# Swapping residues in a nanobody against a Lactococcus protein

The target is an HTH lysR-type domain-containing protein from Lactococcus.

Target sequence: MFALLETFIAVFETKSFTRAASQCFISQPTATVRIKKLEEELKVQLFSRGQHQEVIPTESAHLLYPKALKTLNDWNELQFSFKKSDA

Starting nanobody, numbered sequentially: QVQLVESGGGSVQAGGSLRLSCAASGNTDSLERMGWFRQGPGKEREGVASIRTRIGITYYTDSVKGRFTISQDNAKNTIYLQMNSLKPEDTAMYFCAGTTSKPGLDVYGRGVDYWGRGTQVTVSS

A model of the two together, with the target as the first chain:
Amino acid sequence: MFALLETFIAVFETKSFTRAASQCFISQPTATVRIKKLEEELKVQLFSRGQHQEVIPTESAHLLYPKALKTLNDWNELQFSFKKSDA
Amino acid sequence: QVQLVESGGGSVQAGGSLRLSCAASGNTDSLERMGWFRQGPGKEREGVASIRTRIGITYYTDSVKGRFTISQDNAKNTIYLQMNSLKPEDTAMYFCAGTTSKPGLDVYGRGVDYWGRGTQVTVSS
């Protein structure tokens, strides 16, 4: 249940809410809501807008990105551990 | 260079199940995402499911959520699509796709670097 972190990673990597939404197979409004929800939960701002409406990751986003990747990778590896016990 | 080869297509009655496989060969370490697309008769190709191969994050289009499951093997060079509760509208040519870039593969097929030949799935009522 890591949809918020997945969406954050996509926005961070593409620097675009529209492209991130397409990569996550969701609508752009859904991607925006997920990022706002994540910002509320962590009590930080993760993205701001530049002069040409560009998406700019904040310092908090730069700190979060490697941790988000590790969290999702560790979850995936944990799930694999249980699948191996069934094989 | 990467080659993608699909298998597992066929005909099945509505409510049935099929499992598709896509084996990747060549420089497979370069793949960041793999996924399944489909094209029905007279329709545009549409994304079905995708996976970020290194971290296992999966995405599904709404029409297949709860019915289809994308997965990968331990070597992360073969992906599967388990298709349950099949409906006639799932009838399509199913294509495996792969991309080497992080902003690559999306629901519209933009950023796809490699396509498979496709495997036919036919669901009769």

All structures and binding outcomes here come from prediction rather than experiment.

## Trial 1: Ile55Gly

Q: Where does Ile55Gly, in CDR2, land relative to the starting nanobody?

A: Below it in predicted binding. Ile55 rests against target Asn73, whereas the glycine variant cannot be placed reliably. Removing the side chain probably costs packing and loosens the loop. The start remains the current lead.

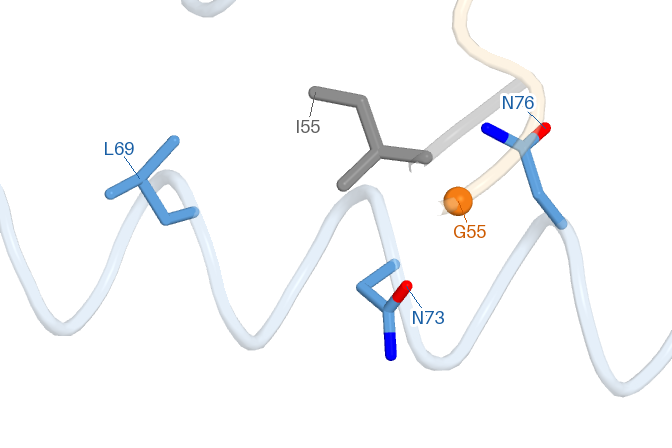
Ile55Gly, with the old side chain gray, the new residue orange, and target Leu69, Asn73 and Asn76 blue. Here and below, any dashes link polar atoms that lie close in one sampled model; the text follows the consensus of the predictions, so the two can differ.

## Trial 2: Tyr59His

Q: Is the nanobody a worse binder after Tyr59His in CDR2?

A: No, it is predicted to bind far better. Histidine keeps tyrosine's contacts with target Cys24 and Phe25, reaches Glu6 and hydrogen-bonds to the Cys24 backbone. The smaller polar ring seems well placed for that bond, although binder Asp106 leaves target Gln23. The swap is kept.

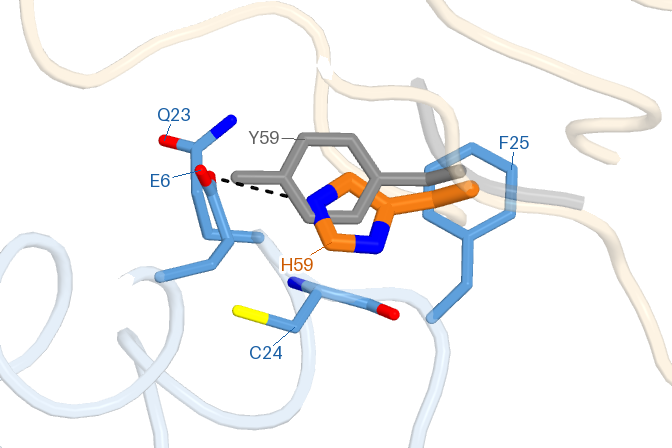
Tyr59His beside target Glu6, Cys24 and Phe25.

## Trial 3: Glu32Tyr and His59Tyr

Q: Do Glu32Tyr in CDR1 and His59Tyr make a tighter or looser binder than the current lead?

A: Much looser, as modelled. Previously unengaged, position 32 now hydrogen-bonds to target Glu13, and CDR3 gains contacts. However, position 59 loses its hydrogen bond, and binder Arg33 leaves target Glu13 and Gln23. Trial 2 implicates the return to Tyr59; Tyr32's own effect is unknown.

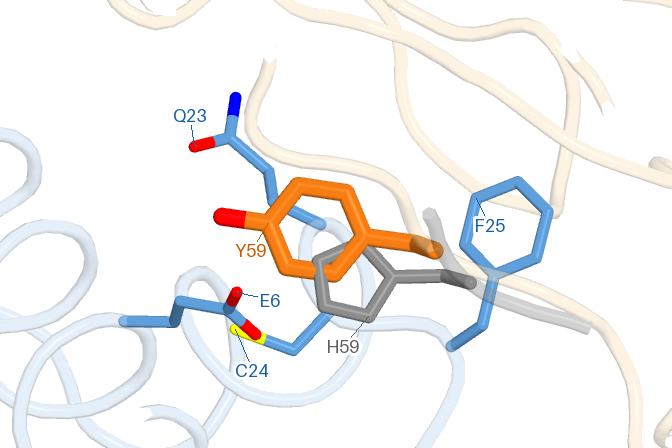
His59Tyr beside target Glu6, Cys24 and Phe25.

## Trial 4: Gly104Tyr and Leu105His

Q: What happens to binding with Gly104Tyr and Leu105His in CDR3?

A: Predicted binding falls sharply. Gly104's backbone hydrogen-bonds to target Gln23, while Leu105 grazes target Gln23 and Phe25. The variant has no dependable modelled arrangement, so contacts cannot tell which swap hurts.

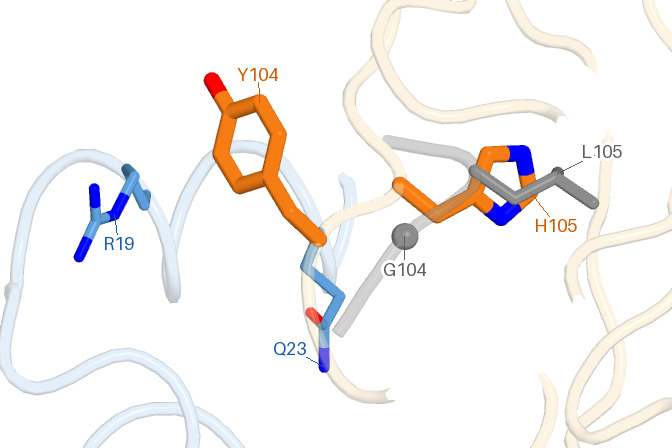
Gly104Tyr and Leu105His near target Arg19 and Gln23.

## Trial 5: Ser50Phe

Q: Where does Ser50Phe, in CDR2, land relative to the current lead?

A: Far below it in the predictions. Ser50 sits against target Phe25, and with phenylalanine the binding geometry becomes uncertain. There may be no room for a second ring.

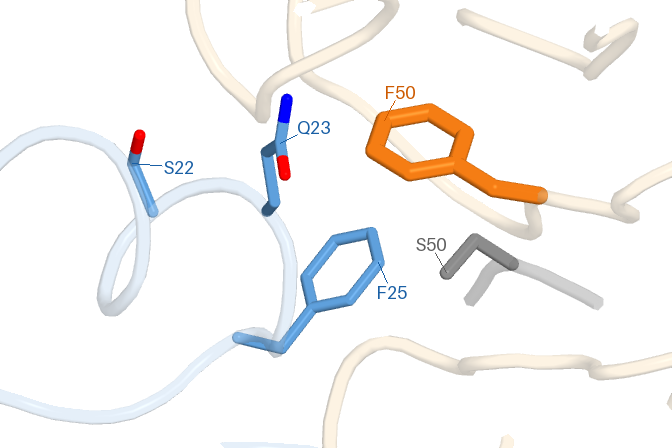
Ser50Phe near target Ser22, Gln23 and Phe25.

## Trial 6: Tyr108Ser

Q: Is binding worse after Tyr108Ser in CDR3?

A: Yes, it is computed to be far worse. Serine loses tyrosine's contact with target Ser22, and binder Arg110's hydrogen bond to that residue also disappears. The ring probably both covers Ser22 and supports the loop.

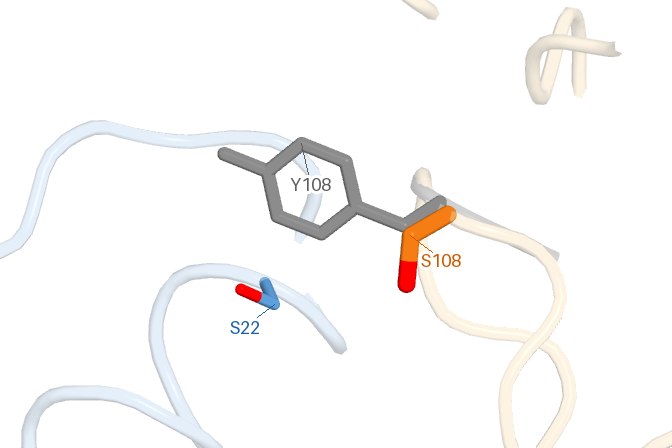
Tyr108Ser beside target Ser22.

## Trial 7: Ile57Val

Q: Does Ile57Val, in CDR2, give a tighter or looser binder?

A: Tighter, by prediction. Both side chains lie against target Glu6 and Leu72, so the contacts leave the gain unexplained. Valine, one carbon smaller, may fit more comfortably. It joins His59 in the current lead.

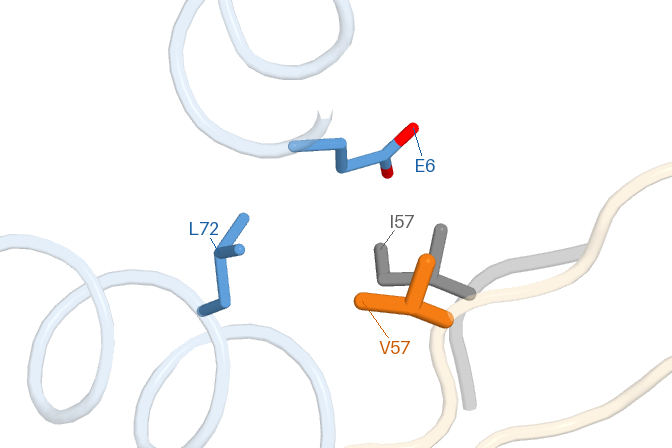
Ile57Val beside target Glu6 and Leu72.

## Trial 8: Ser50Thr and Asp106Leu

Q: What happens when Ser50Thr is combined with Asp106Leu in CDR3?

A: Expected binding drops steeply. Ser50 touches target Phe25 and Asp106 touches target Ser22, but their replacements cannot be located with confidence. Crowding at 50 or losing the charge at 106 could be responsible.

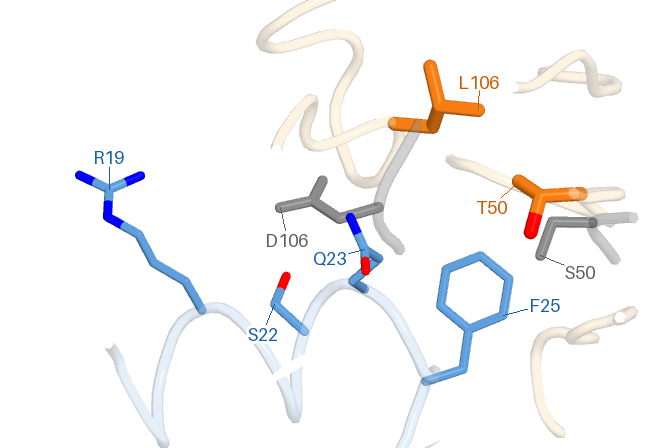
Ser50Thr and Asp106Leu with target Arg19, Ser22, Gln23 and Phe25.

## Trial 9: Ser50Val and Gly104Glu

Q: Where do Ser50Val and Gly104Glu together place the design?

A: Far below the current lead in predicted binding. Val50 still meets target Phe25, now joined by binder Thr61. Glu104 trades the backbone bond to target Gln23 for a salt bridge with target Arg19. Meanwhile, binder Arg33 loses its Gln23 contact, and binder Arg110 its bond to target Ser22. The new bridge apparently cannot compensate, though neither swap is isolated.

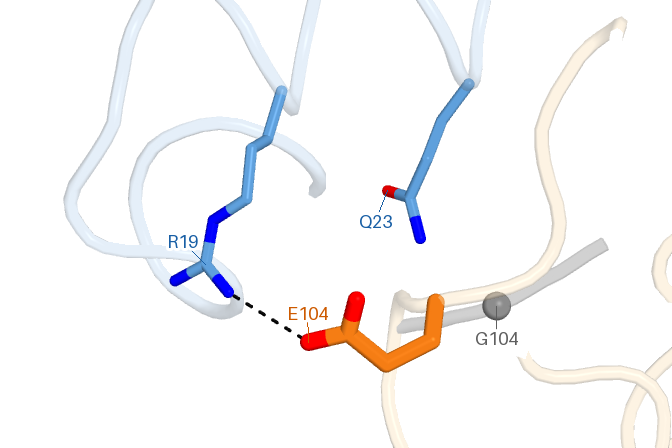
Gly104Glu near target Arg19 and Gln23.

## Trial 10: Arg33Lys

Q: Is the nanobody a worse binder after Arg33Lys in CDR1?

A: No, predicted binding is about the same. Lysine gives up arginine's salt bridge with target Glu13 but hydrogen-bonds to target Gln23's backbone and side chain. Binder Leu105 and Asp106 also engage Gln23, plausibly balancing the loss. The current lead keeps Arg33.

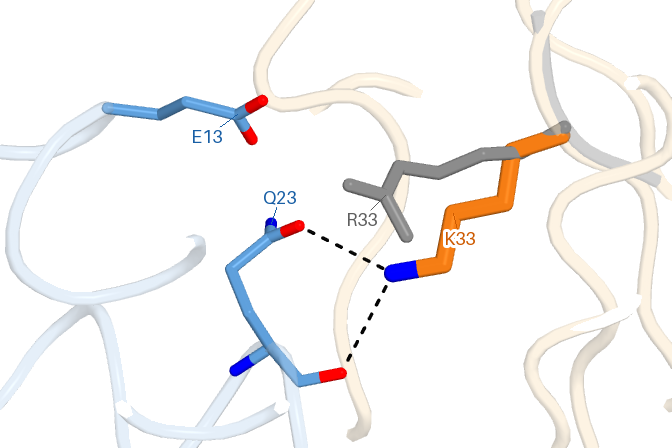
Arg33Lys with target Glu13 and Gln23.

## Trial 11: His59Asn

Q: Is the His59Asn variant tighter or looser than the current lead?

A: Much looser, as computed. Asparagine still touches target Cys24 and Phe25 but, like tyrosine, misses the Cys24 backbone bond. Histidine's geometry therefore seems to matter beyond its polarity.

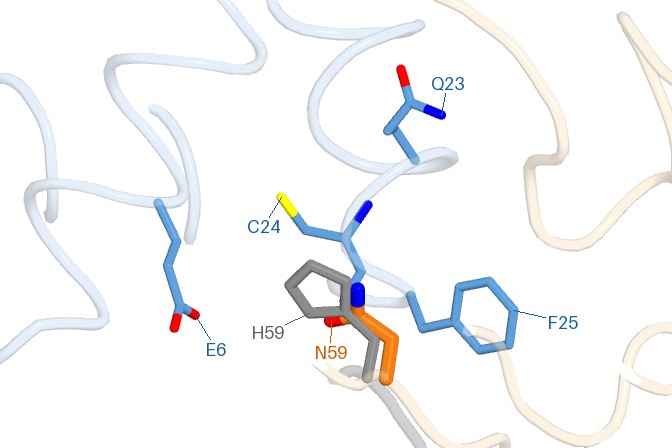
His59Asn beside target Glu6, Cys24 and Phe25.

## Trial 12: Arg54Val and Pro103Val

Q: What happens with Arg54Val in CDR2 and Pro103Val in CDR3?

A: Predicted binding increases. Arg54 only brushes target Asn73 and Asn76, whereas Val54's backbone hydrogen-bonds to Asn76. Pro103 skims target Glu13, Thr14 and Gln23; Val103 settles against the first two and bonds to Gln23 through its backbone. Binder Arg33 also gains a Gln23 hydrogen bond. Both loops may sit closer, but the credit cannot be divided. Both swaps are kept.

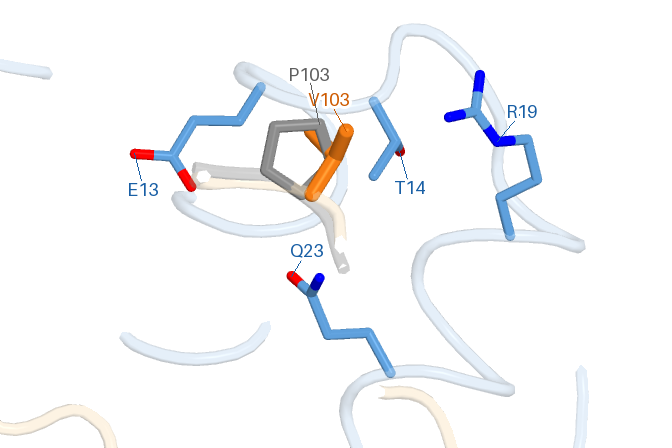
Pro103Val with target Glu13, Thr14 and Gln23.

## Trial 13: Asp106Thr

Q: Where does Asp106Thr land relative to the current lead?

A: Far below it, by prediction. Threonine retains contact with target Ser22 and adds Gln23, but binder Arg110 loses its Ser22 hydrogen bond. Aspartate's negative charge may help position that arginine, a role the leucine in trial 8 could not fill either.

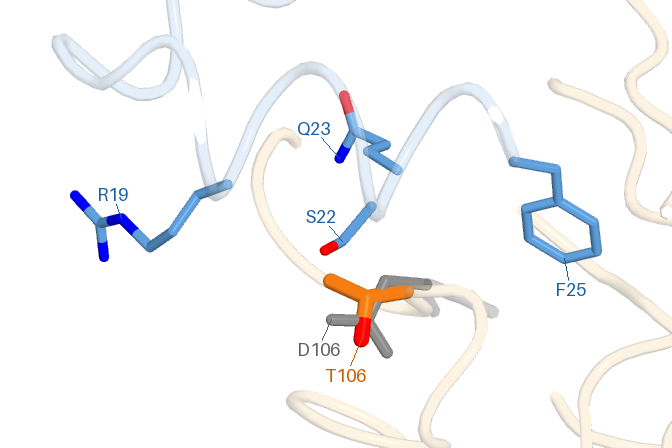
Asp106Thr near target Ser22 and Gln23.

## Trial 14: Thr53Ser

Q: Is binding worse after Thr53Ser in CDR2?

A: No, it is modelled as roughly unchanged. Neither residue touches the target consistently. Binder Arg33's salt bridge with target Glu13 disappears, again suggesting that it is dispensable. Thr53 stays.

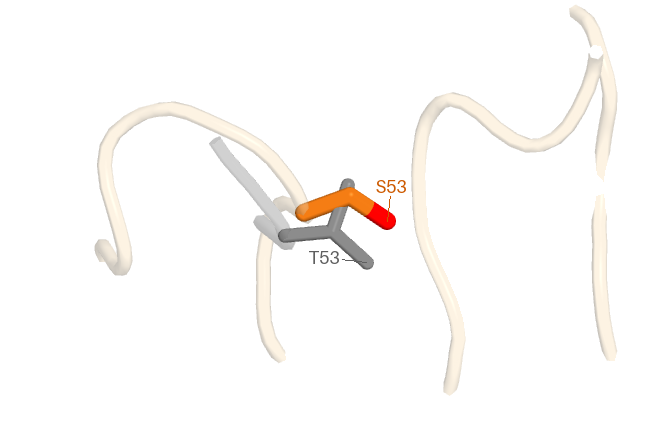
Thr53Ser, with no target residue near enough to draw.

## Trial 15: Arg52Ser

Q: Does Arg52Ser, in CDR2, tighten or loosen binding?

A: It greatly loosens predicted binding. Short, neutral serine cannot replace arginine's salt bridge with target Glu13. Binder Arg33 loses its own bridge, and both it and binder Val103 lose hydrogen bonds to target Gln23. Arg52 appears to anchor a wider network.

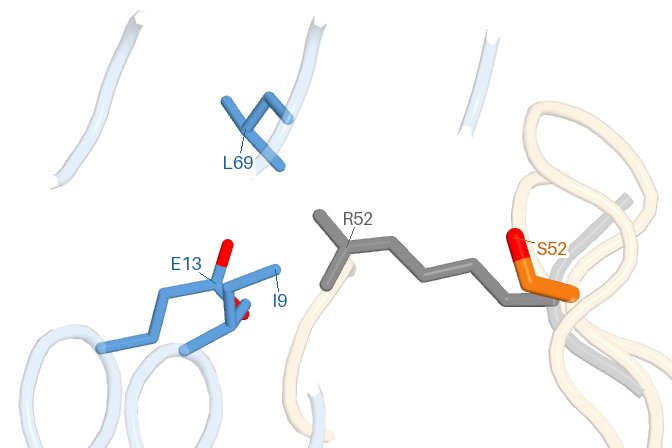
Arg52Ser near target Ile9, Glu13 and Leu69.

## Trial 16: Val57Leu

Q: What happens to binding with Val57Leu?

A: It is expected to decrease. Leucine keeps valine's contact with target Glu6 but loses Leu72. Binder Arg33 and Val103 lose their hydrogen bonds to target Gln23, and binder Arg110 approaches the similarly charged target Arg19. Since isoleucine also trails valine, this site seems to favor the smaller side chain.

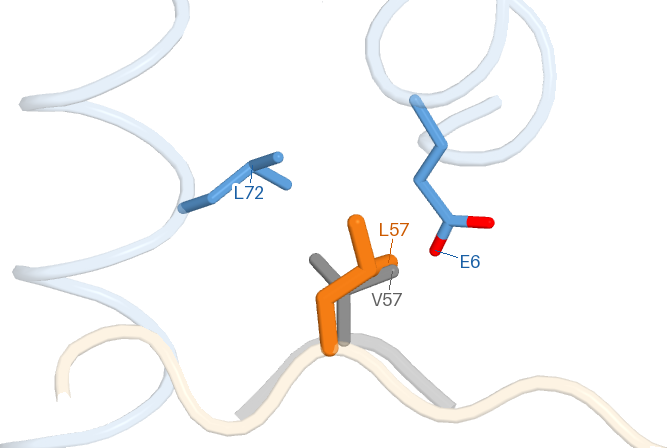
Val57Leu beside target Glu6 and Leu72.

## The design with Arg54Val, Ile57Val, Tyr59His and Pro103Val

The best design overall comes from trial 12. It has a confidently modelled interface and is predicted to bind far better than the start.

Final sequence: QVQLVESGGGSVQAGGSLRLSCAASGNTDSLERMGWFRQGPGKEREGVASIRTVIGVTHYTDSVKGRFTISQDNAKNTIYLQMNSLKPEDTAMYFCAGTTSKVGLDVYGRGVDYWGRGTQVTVSS

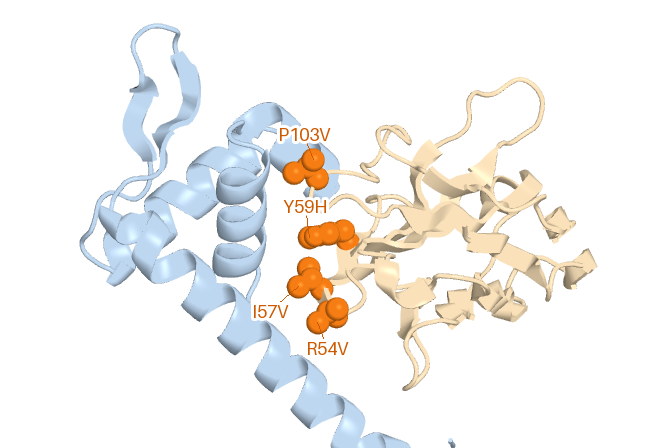
The final complex, with the target pale blue, the binder pale orange and the changed side chains as orange spheres.

Along target residues Ser22 to Phe25, the predictions favor a binder with hydrogen-bonding histidine at 59, small serine at 50, aspartate at 106 and aromatic tyrosine at 108. Binder Arg110 and the backbones of Val103, Gly104 and Val107 supply further hydrogen bonds to this stretch.

At target Glu13, they favor positively charged Arg52. Around target Leu72, they favor hydrophobic Ile55 and compact Val57. The binder's valines at 54 and 103 are supported only as a pair, while positions 33 and 53 tolerate the conservative swaps tried.

The predictions argue against a large ring at binder position 50, stripping down the side chains at 52, 55 or 108, enlarging Val57, or replacing His59 or Asp106. Replacing Gly104 also looks risky, although it is never tested alone.